# Substitutions in a minibinder against Thermotoga orotate phosphoribosyltransferase

The target is orotate phosphoribosyltransferase from Thermotoga sp.

Target sequence: MIKEILEKTGALMEGHFILSSGKHSSRYVQCARLFEFPEYGDIVGEELAKLLRKYDVETVVGPAMGGVILSYVVARYLKARSLFAERENGVMKLRRGFFVRPGEKAAVVEDVVTTGGSVKEVIELLKEYGANVVCVGSIIDRSGGKVDFGVPFESLLKLDLPVYDPEDCPLCKQGIPAEKPGSRGLK

Starting binder sequence: SILRWLRVMNRSLERIAREIRQAKAAGDYELRDELEAEFYGFASRLLQVVEEMMREMEREHGGNFNPEQREAYEALQAMRALLRAILASQ

A model of the two together, with the target as the first chain:
């Protein structure tokens, strides 16, 4: 169900893509496209909230930009506060007058976890503000199980995203034209 | 702890205040206005939380604080006074 929604909205695509690194892949993930469709984004956010309900979350925090809408939807279903962190000169910060109380139970959510770097930065930021980070949630986990946040990590979908050097790409060898992901429209 | 939390809150106030001075010195009055809105909004919401925490401590202990609780309560009082002064200067 979740994978079908991601495919239908264009958040998950199959094809031959040139990534920003210059490498090629048969898959592309852009969860921002999910949130173009509020009804589908609501369903996905509710399913993530169900995974996090057991952690007694008081505040949901997502890194901007990918986590902003997601944190709101998840928080709504958890009946929690929603905040977001954003970078200022490369440093993750709580802006706009956001803060947390001492010991406040927080969840960190992100749309896609690859390395987990942004999530780890938000966890450290919240700990600095005195919060108790109790879990992490994501729509998609692309980490290959190689990330440890020091707290439980729940995801709706685990994905392998194959990455190829252009000279060694099986899709190039098949003659399939590579494209940049932003060039594909919704049907 | 409350004391550690208050130190973080104070550093946030000091950082935003410094950013306001920097924006003014650079002539970036649009940024200054945005930072001032952030600063006073932060102070107002923090004051509400500080006052609530003080009331909770008073209810829980009836004003009979051990030395650690007294130190935390006095730090909350100092933050309340600072925030009230900030908001009065608005």
């Amino acid at each position: 169900m979740i994978k079908e929604i991601l495919e239908k909205t264009g958040a998950l695509m199959e094809g031959h893509f040139i990534l920003s690194s210059g490498k090629h892949s048969s898959r592309y993930v852009q969860c921002a496209r999910l949130f173009e469709f509020p009804e589908y984004g609501d369903i996905v956010g509710e399913e993530l909230a169900k995974l996090l309900r057991k952690y007694d979350v008081e505040t949901v925090v997502g890194p901007a930009m990918g986590g902003v809408i997601l944190s709101y939807v998840v928080a709504r279903y958890l009946k929690a506060r929603s905040l977001f962190a954003e970078r200022e000169n490369g440093v993750m910060k709580l802006r706009r007058g956001f803060f947390v109380r001492p010991g406040e139970k927080a969840a960190v959510v992100e749309d896609v976890v690859t390395t987990g770097g942004s999530v780890k930065e938000v966890i450290e930021l919240l700990k600095e503000y005195g919060a108790n980070v109790v879990c992490v949630g994501s729509i998609i986990d692309r980490s290959g199980g190689k990330v440890d946040f020091g707290v439980p990590f729940e995801s709706l979908l685990k994905l392998d995203l194959p990455v190829y050097d252009p000279e060694d790409c099986p899709l190039c060898k098949q003659g399939i034209p590579a494209e940049k992901p932003g060039s594909r429209g919704l049907k | 702890s409350i004391l550690r939390w208050l130190r973080v809150m104070n550093r946030s106030l000091e950082r935003i205040a410094r950013e306001i001075r920097q924006a003014k010195a650079a002539g970036d009055y649009e940024l200054r206005d945005e930072l001032e809105a952030e600063f006073y909004g932060f102070a107002s919401r923090l004051l509400q939380v500080v006052e609530e925490m003080m009331r909770e401590m008073e209810r829980e202990h009836g004003g009979n604080f051990n030395p650690e609780q007294r130190e935390a309560y006095e730090a909350l009082q100092a933050m309340r006074a600072l925030l009230r002064a900030i908001l009065a200067s608005q």

Every structure and binding outcome described here is a computed prediction, and none comes from measurement.

(1) The first variant changes E to P at position 19, R to A at position 45 and L to D at position 46, and is predicted to bind worse than the starting design. Originally, binder R45 hydrogen-bonds to the backbone of target R96 and G97, binder R45 and L46 both rest against target F99, and binder E19 lies near the like-charged target E88. The variant cannot be placed reliably on the target. A proline within helix 1 and a carboxylate beside an aromatic ring are both plausible causes. The starting sequence remains the working design.

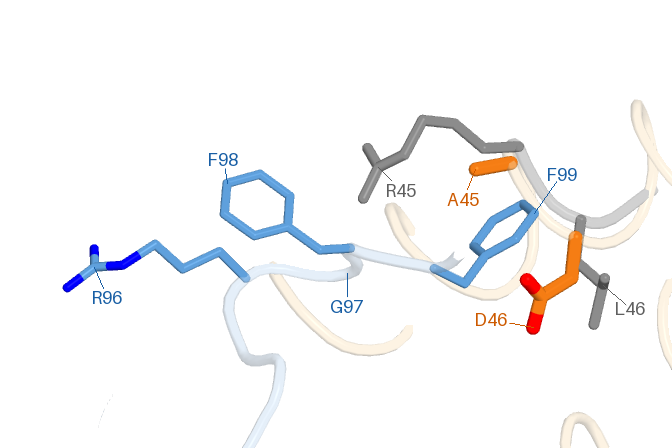
R to A at position 45 and L to D at position 46, overlaid on the starting pose, with old side chains gray, new ones orange and target R96, G97, F98 and F99 blue. Only one of the repeated predictions is pictured each time, with dashes for its possible hydrogen bonds; the discussion ignores those that don't recur across predictions.

(2) Substituting E to R at position 60 leaves predicted binding essentially unchanged. Neither side chain makes a lasting contact with the target from this part of helix 2, which probably explains why the charge reversal is tolerated. It is not carried forward.

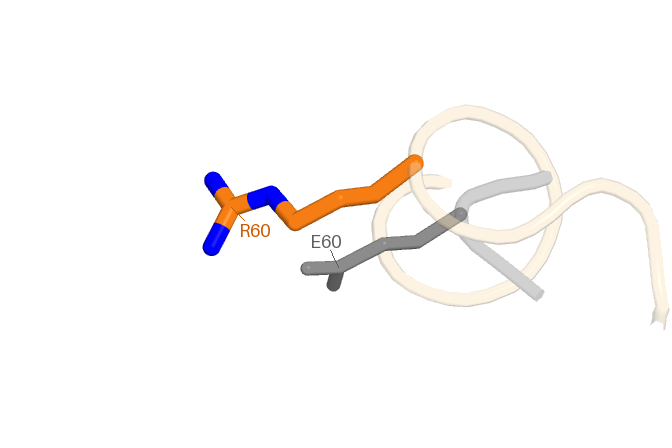
E to R at position 60, with no target residue near enough to be drawn.

(3) With F to Y at position 42, V to I at position 49 and E to Q at position 52, predicted binding is reduced. In the working design, binder F42 lies against target G97 and F99, binder V49 meets target F99 and R101, and binder E52 forms a salt bridge with target R101. These conservative changes add a hydroxyl, add bulk and remove a charge along helix 2. No dependable bound structure emerges, so their effects cannot be separated.

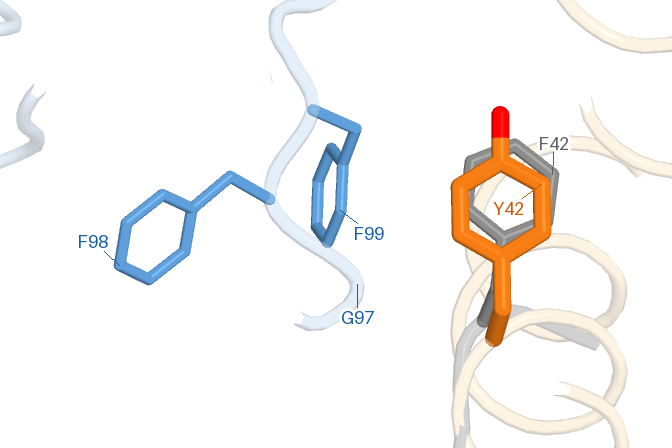
F to Y at position 42, beside target G97, F98 and F99.

(4) The combination of M to A at position 9, S to H at position 12 and Q to E at position 22 is computed to be unfavorable. Binder M9 had contacted target F99 and Y129, and binder S12 had hydrogen-bonded to that same tyrosine, while binder Q22 had no regular partner. The variant's placement is uncertain. Alanine may leave the two rings poorly covered, and histidine may not reproduce the geometry of the serine bond.

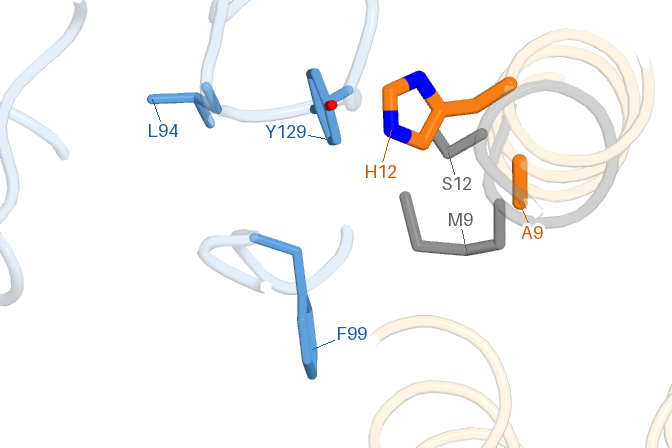
S to H at position 12 and M to A at position 9, with target L94, F99 and Y129.

(5) After V to A at position 8, V to A at position 49 and E to K at position 52, the modelled interface deteriorates. Binder V8 normally touches target Y129, and binder V49 touches target F99 and R101. No clear binding mode is found for the variant. The alanines presumably give up nonpolar contact on both helices, while lysine puts a positive charge where glutamate had paired with target R101.

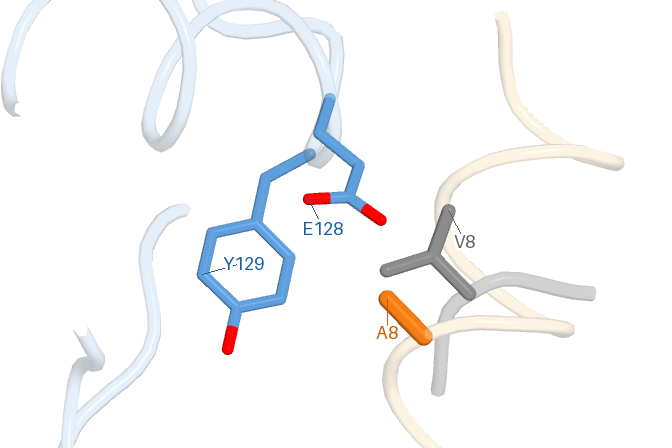
V to A at position 8, next to target E128 and Y129.

(6) A variant carrying V to F at position 8, E to I at position 19 and F to Y at position 42 is predicted to bind worse. Removing the acid near target E88 could relieve repulsion, yet the complex is no longer well defined. Phenylalanine may crowd target Y129, or the tyrosine hydroxyl may sit poorly against target G97 and F99. Variant 3 shares this tyrosine, but neither variant isolates it.

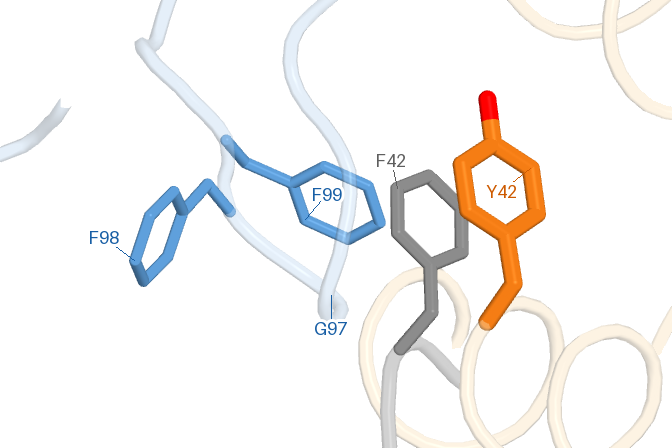
F to Y at position 42, shown with target G97, F98 and F99.

(7) Changing E to A at position 68 makes no appreciable difference to predicted binding. The position lies in helix 3, and neither glutamate nor alanine consistently reaches the target. The working design keeps E68.

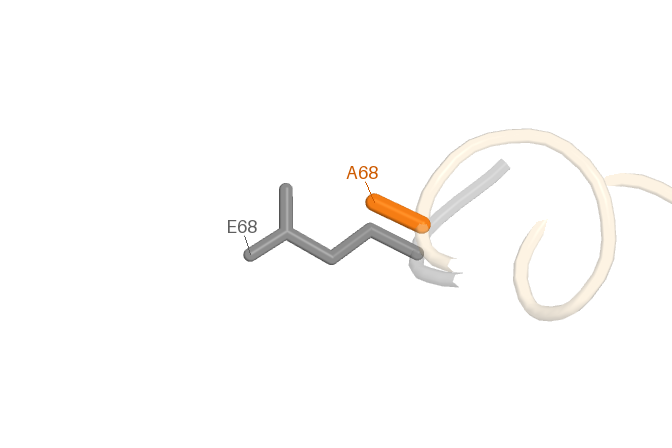
E to A at position 68, with no target residue within drawing range.

(8) The single substitution F to N at position 42 is computed to be unfavorable. The phenylalanine covers target G97 and F99, and with asparagine the binder has no convincing position on the target. Glycine leaves its backbone exposed, and with the nearby aromatic ring it offers a surface that a short polar amide probably covers badly. This suggests a need for nonpolar bulk at binder position 42.

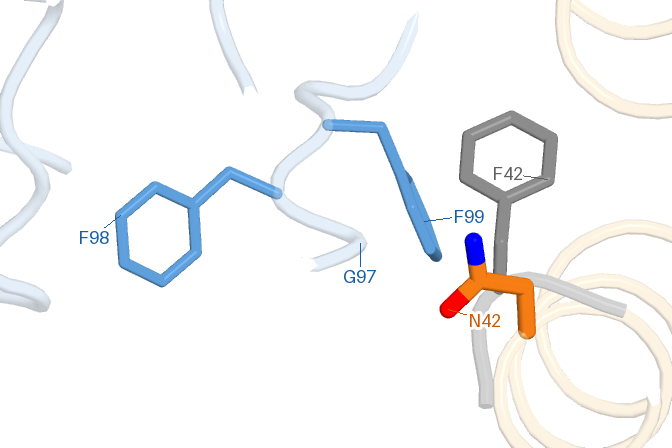
F to N at position 42, near target G97, F98 and F99.

(9) Combining M to Y at position 9, R to F at position 45 and V to I at position 49 reduces predicted binding. All three original binder residues touch target F99, and phenylalanine cannot make the arginine's hydrogen bonds to the backbone of target R96 and G97. The new contacts cannot be read with confidence, but two rigid rings and a larger branched side chain may overfill the space around target F99.

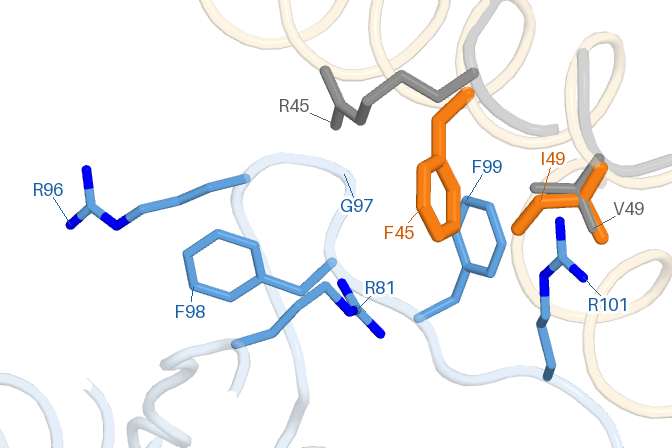
R to F at position 45 and V to I at position 49, overlaid on the working design's pose, with target R81, R96, G97, F98, F99 and R101.

(10) With V to W at position 49 alone, the binder is predicted to bind worse. Valine fits against target F99 and R101, whereas the tryptophan variant gives no trustworthy arrangement of the two chains. The indole is probably too large for the site. Alanine and isoleucine here also accompany reduced predicted binding, although only alongside other substitutions.

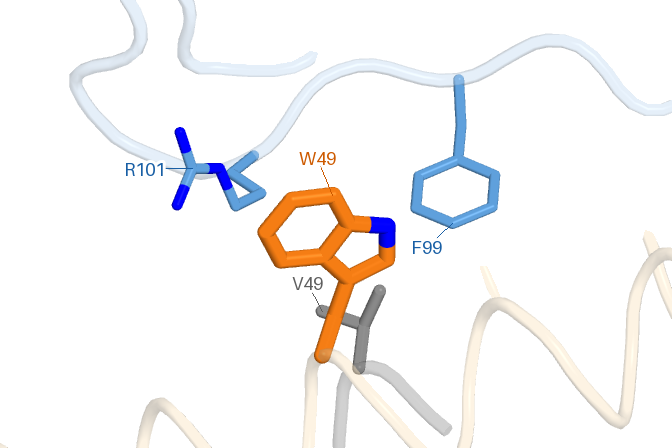
V to W at position 49, beside target F99 and R101.

(11) On changing M to V at position 9, S to Q at position 12 and F to L at position 42, the modelled interface improves. Binder Q12 keeps the hydrogen bond to target Y129 and adds one to the backbone of target F98, probably because it reaches farther than serine. Binder L42 preserves the contacts with target G97 and F99, so an aromatic ring appears unnecessary there. Binder V9 stays against target Y129 but no longer meets target F99. Elsewhere, binder E19 gains a salt bridge with target R95, while binder R45 loses its bond to the backbone of target R96 and now lies near target R81. No substitution can be credited individually, and all three enter the working design.

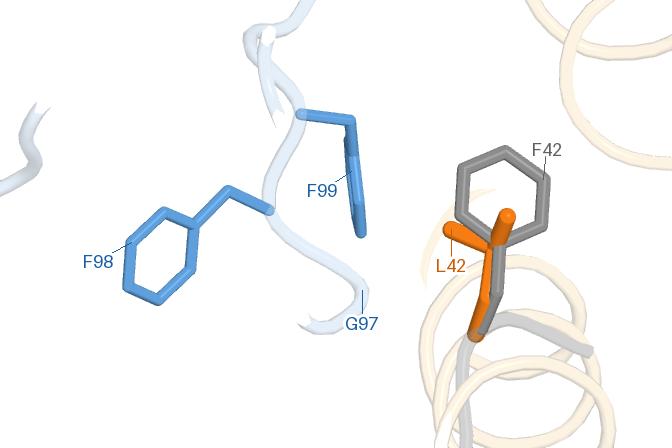
F to L at position 42, with target G97, F98 and F99.

(12) The set Q to F at position 12, E to D at position 38 and M to I at position 53 is computed to be strongly unfavorable. The bound arrangement becomes unreliable, leaving only the earlier contacts as a guide. Phenylalanine cannot supply glutamine's hydrogen bonds to target F98 and Y129. Binder E38 had formed a salt bridge with target R95 and a hydrogen bond to the backbone of target R96, which the shorter aspartate may not reach. Isoleucine may also fit target P102 less well than the flexible methionine.

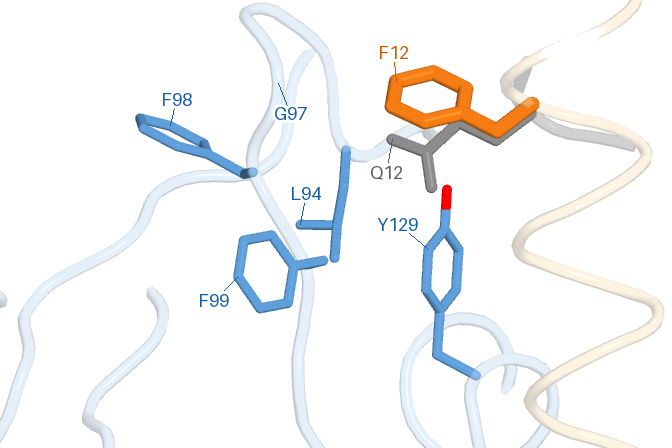
Q to F at position 12, among target L94, G97, F98, F99 and Y129.

(13) Substituting R to G at position 45 improves predicted binding. The arginine had hydrogen-bonded to the backbone of target G97 and leaned on target F99, but it also sat near the positive target R81. Glycine only grazes target F99 and is usually a poor helix former. Relief of repulsion or crowding may outweigh these costs. Alanine and phenylalanine also remove the charge in variants 1 and 9, but there the background differs and other substitutions could mask a benefit. G45 is carried forward.

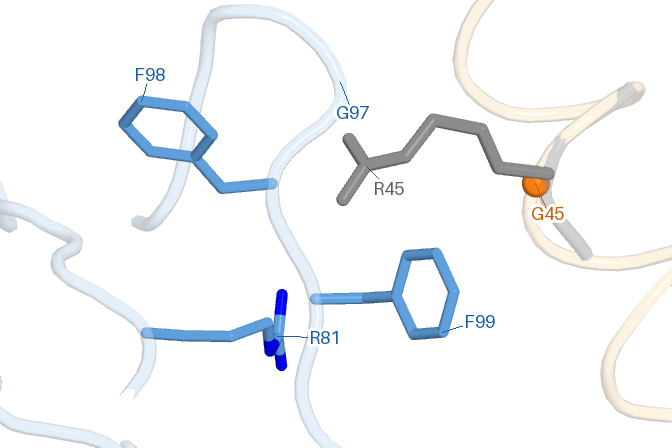
R to G at position 45, with target R81, G97, F98 and F99.

(14) With W to Y at position 5, L to V at position 46 and M to D at position 53, predicted binding is greatly reduced. Binder W5 spans target F99, R101, P102 and Y129 and hydrogen-bonds to the backbone of target V100, a combination that tyrosine is unlikely to match. Valine may fall short of target F99, and aspartate brings a charge to what was a nonpolar contact with target P102. The variant has no well-defined pose, and any of the three could contribute.

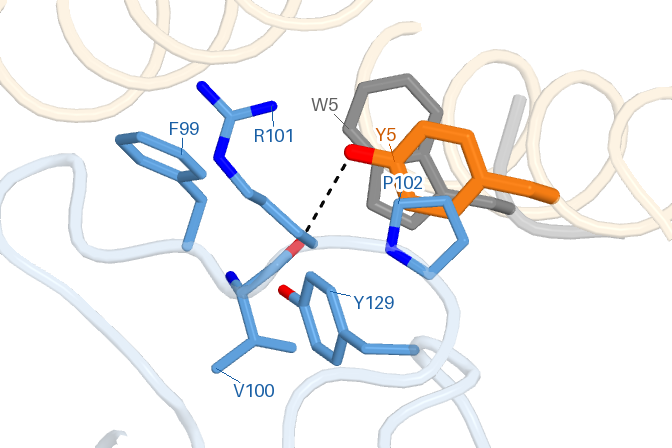
W to Y at position 5, with target F99, V100, R101, P102 and Y129.

(15) The variant with S to Q at position 1, R to D at position 15 and E to D at position 34 is predicted to bind better. Binder R15 had been close to the like-charged target K93, and aspartate removes that pairing without forming a stable contact of its own. Binder Q1 brushes target P102, as serine did, and also target G130. Neither acid at binder position 34 steadily engages the target. Reduced repulsion is a reasonable explanation, though it is not tested alone. The working design takes all three substitutions.

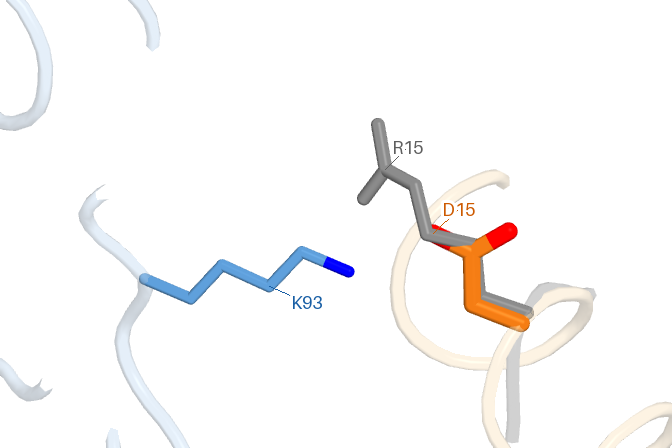
R to D at position 15, shown with target K93.

(16) After V to A at position 9, L to R at position 31 and D to E at position 34, the modelled interface deteriorates sharply. Binder A9 loses valine's contact with target Y129, and binder W5 loses its packing against target F99, R101 and Y129, suggesting that valine helps seat the tryptophan one helical turn away. Binder R31 places a positive charge near target R95, where leucine had made no consistent contact. Position 34 still has no partner. Lost packing and added repulsion may both matter.

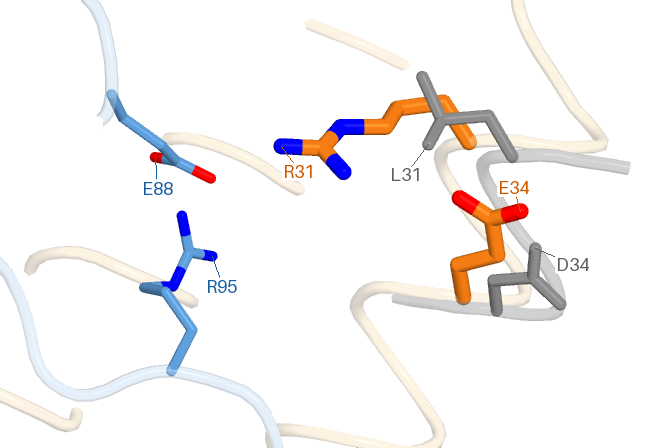
L to R at position 31 and D to E at position 34, with target E88 and R95.

(17) Changing only Q to V at position 12 reduces predicted binding. In the working design, binder Q12 hydrogen-bonds to the backbone of target L94 and F98, and both bonds to and lies against target Y129. Valine retains just a glancing contact with that tyrosine. Its short, nonpolar side chain cannot make those bonds, which likely accounts for the loss.

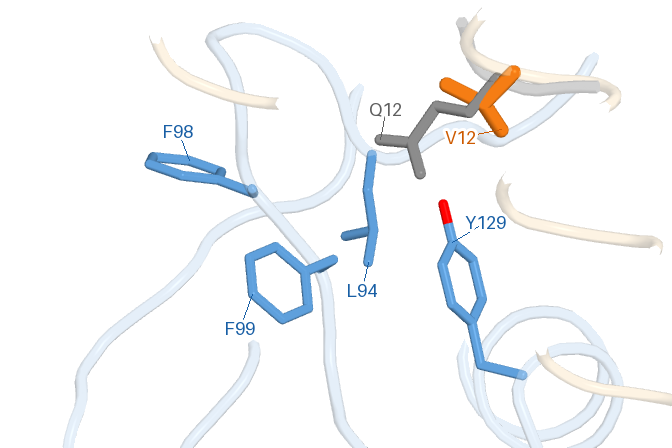
Q to V at position 12, with target L94, F98, F99 and Y129.

(18) The substitution Q to I at position 12 is computed to be highly unfavorable. Isoleucine does rest against target Y129, but the glutamine's hydrogen bonds are gone, and binder W5 and V9 both lose contact with that tyrosine. The larger branched side chain may disturb its neighbors' packing, which would explain why the predicted penalty exceeds that for valine. Q12 is retained.

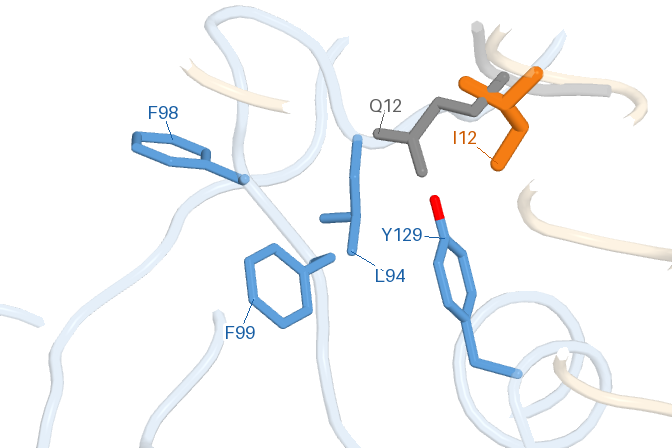
Q to I at position 12, with target L94, F98, F99 and Y129.

The best design overall is variant 15, which is predicted to bind far better than the start and has a confidently modelled interface. It accumulates V9, Q12 and L42 from variant 11, G45 from variant 13, and its own Q1, D15 and D34.

Final binder sequence: QILRWLRVVNRQLEDIAREIRQAKAAGDYELRDDLEAEFYGLASGLLQVVEEMMREMEREHGGNFNPEQREAYEALQAMRALLRAILASQ

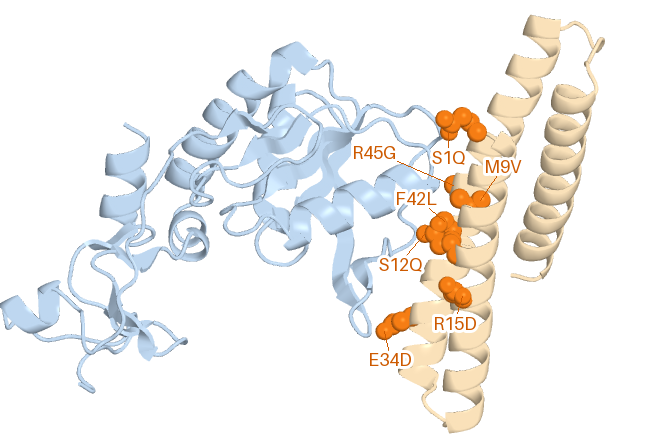
The final complex, with the target pale blue, the binder pale orange and side chains that differ from the start as orange spheres.

The predictions favor a binder whose first two helices cover the target loop from L94 to P102 and the adjacent target Y129. On helix 1, the clearest preference is for glutamine at position 12, whose amide reaches both the loop backbone and the tyrosine. Binder W5 adds broad packing and a backbone hydrogen bond, while binder V8 and V9 supply compact nonpolar contacts with target Y129. On helix 2, medium-sized hydrophobic side chains at positions 42, 46 and 49 surround target F99, and binder M53 covers target P102. Binder E19 and E38 pair with target R95, although neither is tested alone.

Single substitutions in the models argue against branched nonpolar residues at binder position 12, a small polar residue at position 42 and a very bulky one at position 49, and they favor glycine over arginine at position 45. With less certainty, the predictions also favor keeping more than an alanine at position 9, and keeping positive charge off binder positions 15 and 31, near target K93 and R95.